# Shaping an antibody Fv against a bacterial DUF3791 protein

The surface this antibody covers on its target, a bacterial DUF3791 domain-containing protein, is mostly helical. One side is lined with acidic side chains. Beside them lie aromatic residues, leucines and threonines, along with a short loop whose backbone is open to hydrogen bonding.

Target sequence: MIHCAEKEMDFCIFLIHKLAESWGKSTPEAYKIISDSNILDEYIIPCFDTLHTLGAEYLVEDVTEFVREKGVAL

Starting Fv: VH: EVQLVQSGAEVKKPGESLKISCKGSGYKEPSRREGWVRQMPGKGLEWMGYIHLSTSLARYSEKFKVQVTISADKSISTAYLQWSSLKASDTAMYYCARIHYGKDVPGGRYVWGQGTLVTVSS VL: DIVMTQTPLSLSVTPGQPASISCRSSQSLVEFGGFNFLHWYLQKPGQSPQLLIYEATKRASGVPDRFSGSGSGTDFTLKISRVEAEDVGVYYCMQSYQPIETFGQGTKVEIK

Structure prediction before any mutation:
């Protein structure tokens, strides 16, 4: 559905900004980190239905720990 | 099919240590967070804390922060709840739970273990 | 921790009559996109909790339409339009807004 795809995009933009803020990085850099690690394409987007039920603090912690699990320094 | 299986019921005396377990199976990426919930006899549900299985980052409710330790062994998809010195007031049912992540699974659904009854009495 | 306060703590209901349970949070549970991070669970006797309503108003899969949720921000309500014998158990609201999740005290629903 167009509404589902639009909500997923808006969610990703929101989350990228929250991650950037938490990591002390620019939004393009935060995007690159989650894109290059495949977290965006394999976790964030596919699991939108679950993830959007969690507040920003939960999401930032969850993604941050996943990025660290992948071996990426922040 | 995601499933959580907890270790069996325990009968202990005050002052003894205890470590109970929660083993997950059927998980696909990225199920990584596991929490523990206490239910005292005739009382409500209380989140105790949770752990990220791969990094061992744990967070505790203020109420439980010094009373229990949550740990994990990712290699066997298992999380643990442990006490160094049990009290009679630790008598309760303990549930583990993990959020099931997946496409078209709205509502952030927790999968729950069957519960572990811990009885602490003289 | 976010404190969740349920009222009443106990309900005794004649079969076929409505029931209403209130949940109040110590802070707003609304963020991104207007979503309310408030969920309702039912724990039937001898069972693990099961999800009924997520995001304040949305029924989980397989939940009958006699269950409805409403509210936003800090004040939320679960309604059962006609209580049936299978609805007996303890109902909990739960917030997922920030770590650690917290439950309300629970509302025990019994049949008269």

All structures and binding effects described here are computed predictions, not experimental findings. Numbering is sequential along each chain and follows no antibody scheme. Binder residues carry a VH or VL label, and all others belong to the target.

In the starting model, VH CDR-H1 and CDR-H2 face the target's acidic E57, E61, D62, E65 and E69. CDR-H3 lies against C47, T50, L51 and L54, while the VL loops cover the stretch from H52 to Y58 and reach across to F14. A script chooses the mutations, and each design is built on and compared with the incumbent, the best design so far.

1. VH L57E, VH R59N and VL S96E together decrease predicted affinity. In the incumbent, VH L57 rests against target E61 and E65, VH R59 forms salt bridges with E57 and E61, and VL S96 hydrogen-bonds to the backbone of T53 and G55. The variant cannot be placed reliably, so its contacts are unknown. Removing a positive charge and adding negative ones near an acidic surface is a plausible cause, though no single mutation can be blamed.

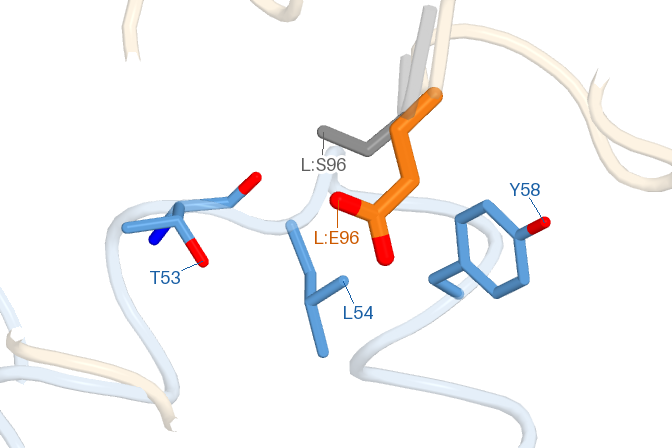
VL S96E, laid onto the earlier pose near target T53, L54 and Y58, with the old side chain in gray, the new one in orange and target residues in blue. Throughout, dashed lines are the polar contacts of just the one model drawn; some don't hold up in repeat predictions, and the text doesn't count them.

2. VH T55H is computed to be unfavorable. The threonine in CDR-H2 hydrogen-bonds to target E65, while the histidine design has no dependable pose. The ring may be unable to reproduce the geometry of the short hydroxyl side chain, but that remains an inference.

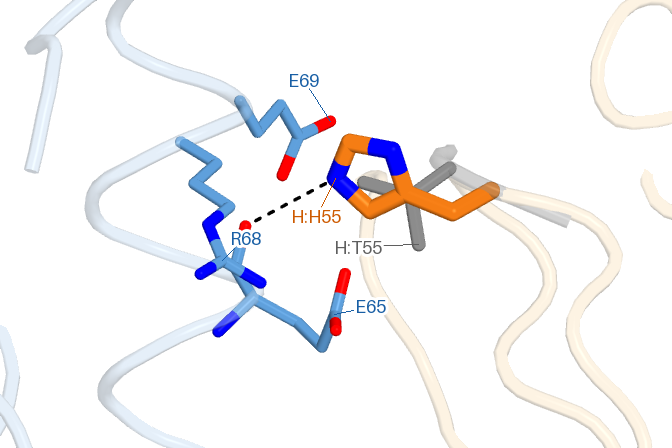
VH T55H beside target E65, R68 and E69.

3. VL E31A gives a poorer predicted binder. This CDR-L1 glutamate lies against target F14 and hydrogen-bonds to the backbone of A56. How the alanine variant sits is uncertain, but a methyl group offers neither a hydrogen-bonding partner nor much packing surface, which may explain the loss.

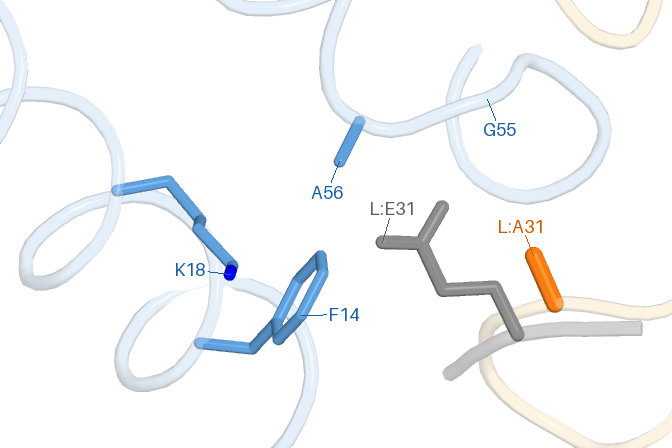
VL E31A with target F14, K18, G55 and A56.

4. With VL S96T, predicted affinity increases. Threonine preserves this CDR-L3 position's hydrogen bonds to the backbone of target T53 and G55, and it adds packing against L54. The extra methyl group probably supplies hydrophobic contact at no cost to the polar ones. This design becomes the incumbent.

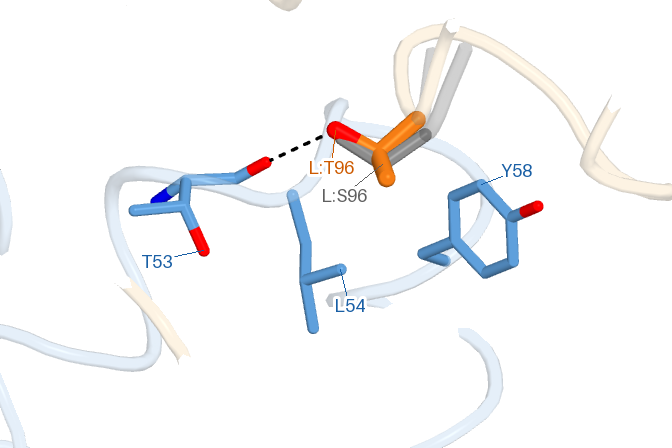
VL S96T near target T53, L54 and Y58.

5. The modelled interaction gets much weaker with VH R32Q, VH Y101A and VH G102K. VH R32 packs against target Y43 and F66, bonds to the D62 backbone and pairs with the charges of D62 and E69, whereas glutamine makes no lasting contact. In CDR-H3, VH Y101 touches Y43, T50 and L51, but alanine reaches only T50. VH K102, like the glycine before it, merely grazes the target. Hydrogen bonds from VH S54 to E69 and from the CDR-L3 backbone to Y58 also disappear, although VH R33 gains one to Y58. Losing the large arginine and tyrosine side chains is the likely cost, in unknown shares.

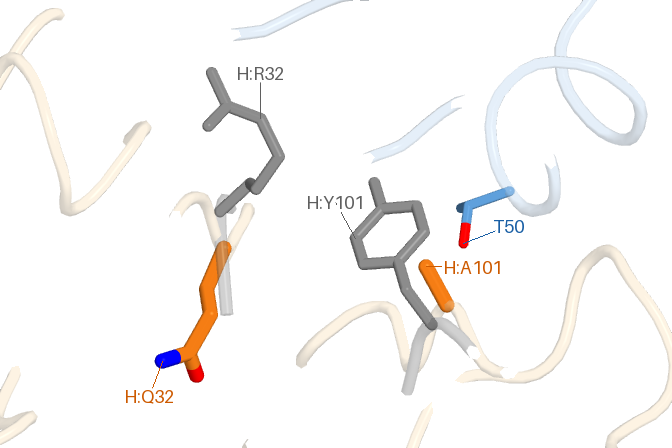
VH Y101A and VH R32Q with target T50, the old binder laid onto the new pose.

6. Pairing VH R33L with VL E31L is predicted to impair binding severely. In the incumbent, VH R33 of CDR-H1 leans on target Y58, and VL E31 contacts F14 and the A56 backbone. No trustworthy pose emerges for the variant. Leucine lacks both arginine's reach and glutamate's hydrogen bonding, so either mutation could contribute.

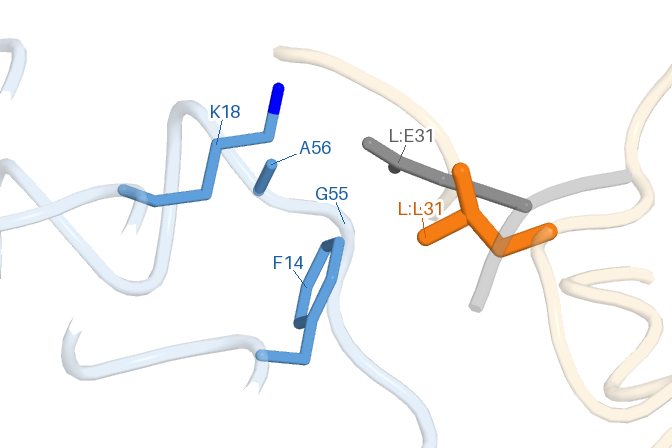
VL E31L beside target F14, K18, G55 and A56.

7. VH I99W with VL F37L yields a better predicted binder. In CDR-H3, tryptophan keeps the isoleucine's contact with target L54 and extends to T50. In CDR-L1, leucine holds on to T53 and L54 but gives up G55. The gain comes despite lost polar contacts, including the salt bridge from VH R32 to D62. One side chain grows as the other shrinks, which may improve the fit around L54, though neither is tested alone. Both are carried forward.

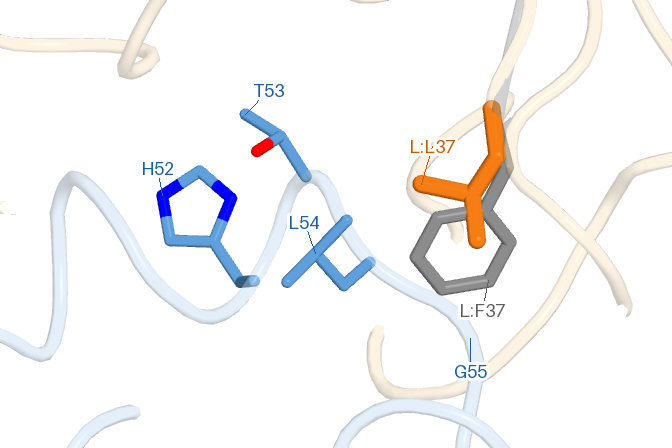
VL F37L against target H52, T53, L54 and G55.

8. Predicted affinity decreases with VL F35T and VL H39N, both in CDR-L1. VL F35 packs against target F48 and H52, and threonine retains only H52. VL H39 brushes T53, while asparagine has no stable partner. VL F32 picks up F48, but VL E31 loses its bond to A56 and VL T96 its packing on L54. The smaller side chains may support this part of the interface less well.

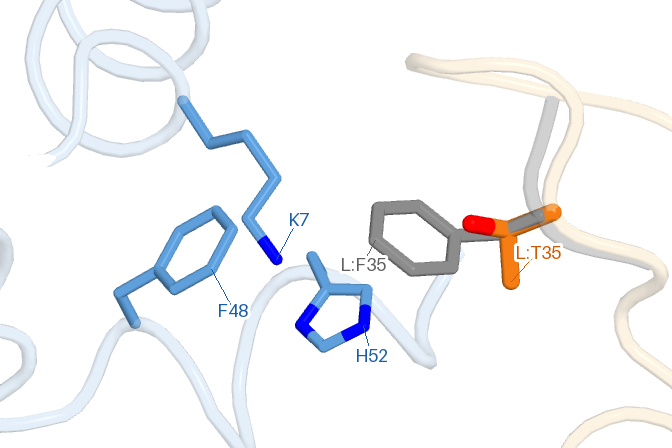
VL F35T near target K7, F48 and H52.

9. VH Y101I plus VL E55Y is computed to be strongly unfavorable. In the incumbent, VH Y101 rests on target Y43, and VL E55 in CDR-L2 hydrogen-bonds to target H52 and touches T53. The variant's placement is too uncertain to give new contacts. Loss of aromatic packing, loss of the glutamate's bond to histidine, or both could be responsible.

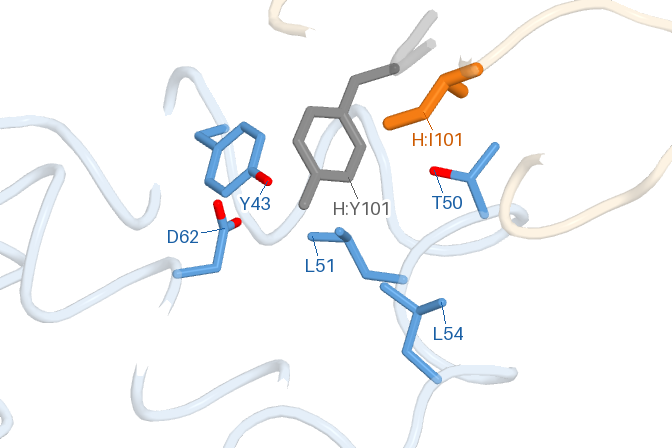
VH Y101I with target Y43, T50, L51, L54 and D62.

10. VL P99F makes the modelled interaction weaker. The CDR-L3 proline sits against target E57 and Y58. Phenylalanine still packs on Y58, and its backbone hydrogen-bonds to both residues. VL Q98 also gains a backbone bond to Y58, and VH R32 a salt bridge to E69. These contacts do not explain the decline, though proline's rigidity may help shape the loop.

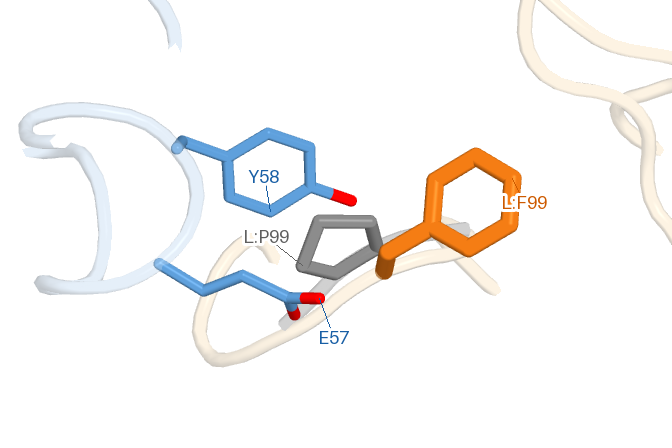
VL P99F beside target E57 and Y58.

11. VH R109L is predicted to improve binding. Neither arginine nor leucine at this CDR-H3 position makes a persistent target contact. Elsewhere, VH R32 regains its salt bridges to target D62 and E69 and its hydrogen bond to the D62 backbone. The effect appears indirect, perhaps through how the VH loops settle. The leucine joins the incumbent.

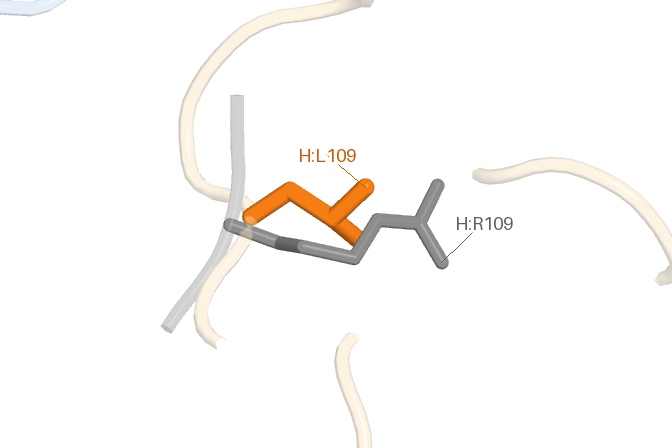
VH R109L, with no target residue close enough to be drawn.

12. VL P99F, now on the updated incumbent, gives a much poorer predicted binder. It again trades proline's packing on target E57 for backbone hydrogen bonds to E57 and Y58. This time VH R32 also loses its links to E69 and the D62 backbone, and VH Y101 leaves T50. The repeat suggests that the proline is worth more than the hydrogen bonds gained by replacing it.

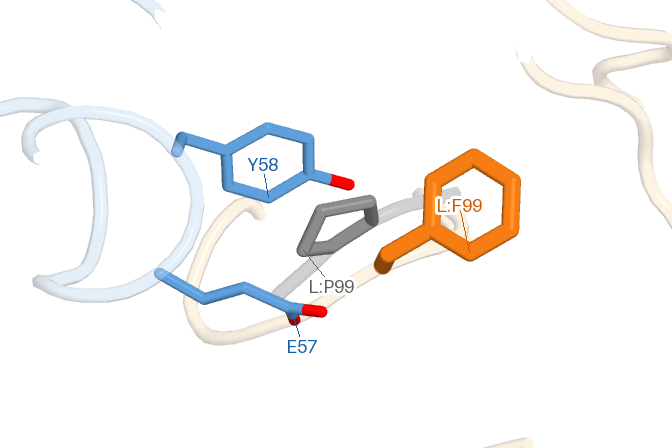
VL P99F with target E57 and Y58.

13. VH T55R, VH V105H and VL E31F leave predicted affinity about the same. VH R55 replaces a hydrogen bond to target E65 with a salt bridge, but comes close to the like charge of R68. VH H105 loses the valine's backbone bond to T50. VL F31 gives up the bond to A56 and spreads its packing from F14 and A56 to L54, G55 and L59. Gains and losses may cancel, and the incumbent stays.

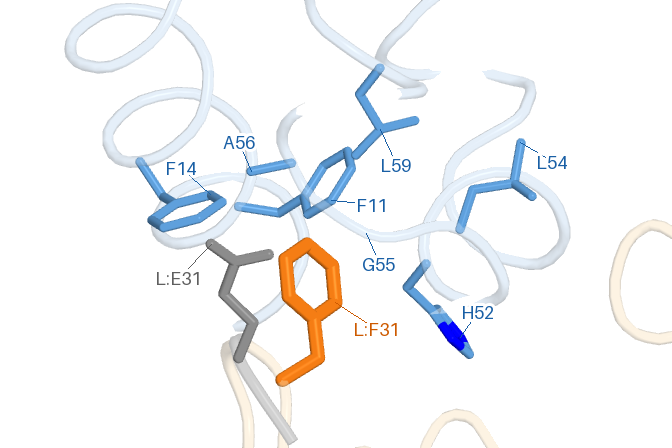
VL E31F among target F11, F14, L54, G55, A56 and L59.

14. VL F35Y is computed to be roughly neutral. Tyrosine keeps the phenylalanine's contact with target H52 but not F48. Elsewhere, hydrogen bonds from VH S54 to E69 and VH V105 to T50 are lost, as is a potentially repulsive approach of VH D104 to D49. Either aromatic ring seems acceptable here, and the incumbent is unchanged.

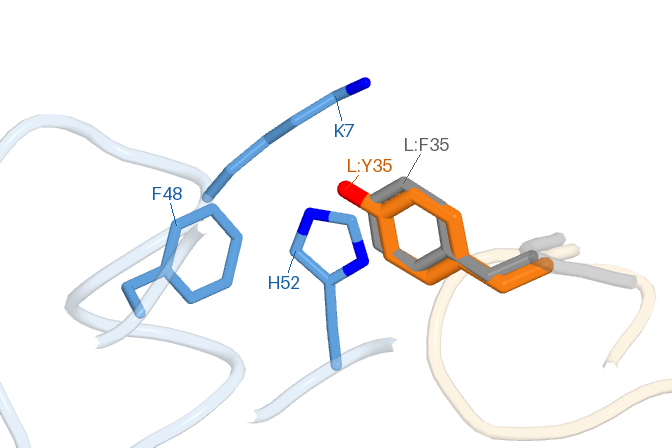
VL F35Y near target K7, F48 and H52.

15. Predicted affinity decreases sharply with VH Y101V, VL F32E and VL E101P. VH V101 keeps the tyrosine's contacts with target Y43, C47 and T50 and adds L51. VL F32 covers D10, F11 and F14, whereas glutamate retains F14 and forms a salt bridge to K18. VL E101 packs on Y58 and hydrogen-bonds to it through both backbone and side chain, all of which proline loses. CDR-H2 also sheds contacts with E61 and E65. The contacts point more toward the VL mutations than the valine, without isolating any of them.

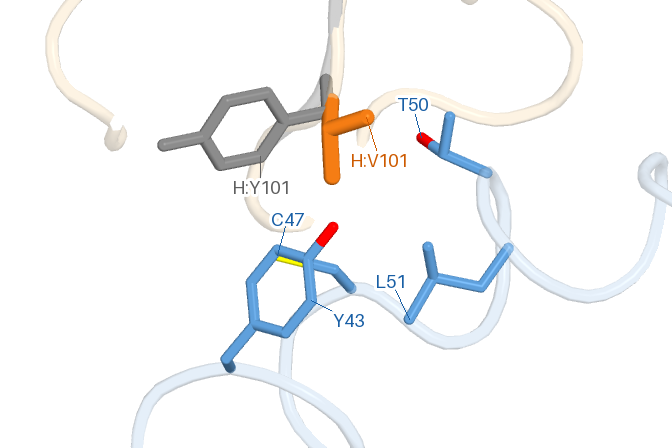
VH Y101V against target Y43, C47, T50 and L51.

16. The modelled interaction gets stronger with VH G107P, VL V30L and VL F35Y. In CDR-H3, glycine only skims target D49, T50 and T53, while proline packs against D49. VL position 30 has no consistent contact before or after, and VL Y35 again keeps target H52 but loses F48. Nearby, VH W99 gains Y43, VH V105 takes over packing on T50 from VH W99 and VH Y101, and VH D104 is no longer close to D49. Since VL F35Y alone is neutral, a proline-stiffened CDR-H3 is a reasonable explanation, but VL V30L or the combination could also matter. All three are kept.

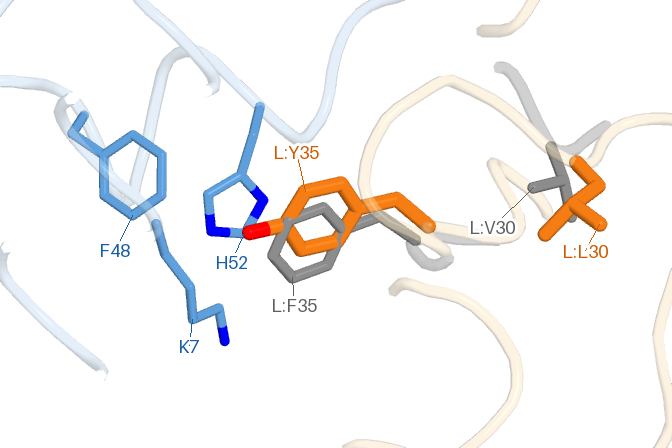
VL F35Y and VL V30L with target K7, F48 and H52.

Design 16 is the best overall, a far better predicted binder than the start, with a confidently modelled interface. It carries VH I99W, VH G107P and VH R109L, together with VL V30L, VL F35Y, VL F37L and VL S96T.

Final Fv: VH: EVQLVQSGAEVKKPGESLKISCKGSGYKEPSRREGWVRQMPGKGLEWMGYIHLSTSLARYSEKFKVQVTISADKSISTAYLQWSSLKASDTAMYYCARWHYGKDVPPGLYVWGQGTLVTVSS VL: DIVMTQTPLSLSVTPGQPASISCRSSQSLLEFGGYNLLHWYLQKPGQSPQLLIYEATKRASGVPDRFSGSGSGTDFTLKISRVEAEDVGVYYCMQTYQPIETFGQGTKVEIK

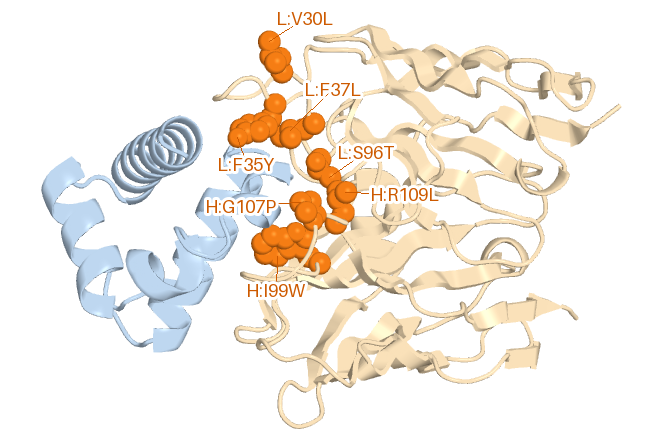
The whole final complex, with the target in pale blue, the binder in pale orange and side chains that differ from the start as orange spheres.

Along the target's acidic face, the predictions favor positive charges and hydrogen-bond donors. VH R32 pairs with D62 and E69, VH R59 pairs with E57 and E61, and VH Y50, VH H52 and VH T55 bond to E61 or E65. Around target L54, they favor fitted hydrophobic packing that preserves bonds to the loop backbone. Threonine at VL 96 is the clearest case, supported by the pairing of VH W99 with VL L37.

Target Y58 is best served in these models by proline at VL 99 and a hydrogen-bonding glutamate at VL 101. Target H52 is met by VL E55 and an aromatic ring at VL 35, F14 by VL F32, and Y43 by VH W99 and VH Y101. Positions without direct contact deserve attention too, as leucine at VH 109 shows.

The single mutations to avoid are alanine at VL 31, histidine at VH 55 and phenylalanine at VL 99. With less certainty, because the evidence comes from combined mutations, the predictions also argue against adding acidic residues opposite the acidic face, removing the arginines that pair with it, or shrinking the aromatic side chains at VH 101, VL 32 and VL 35.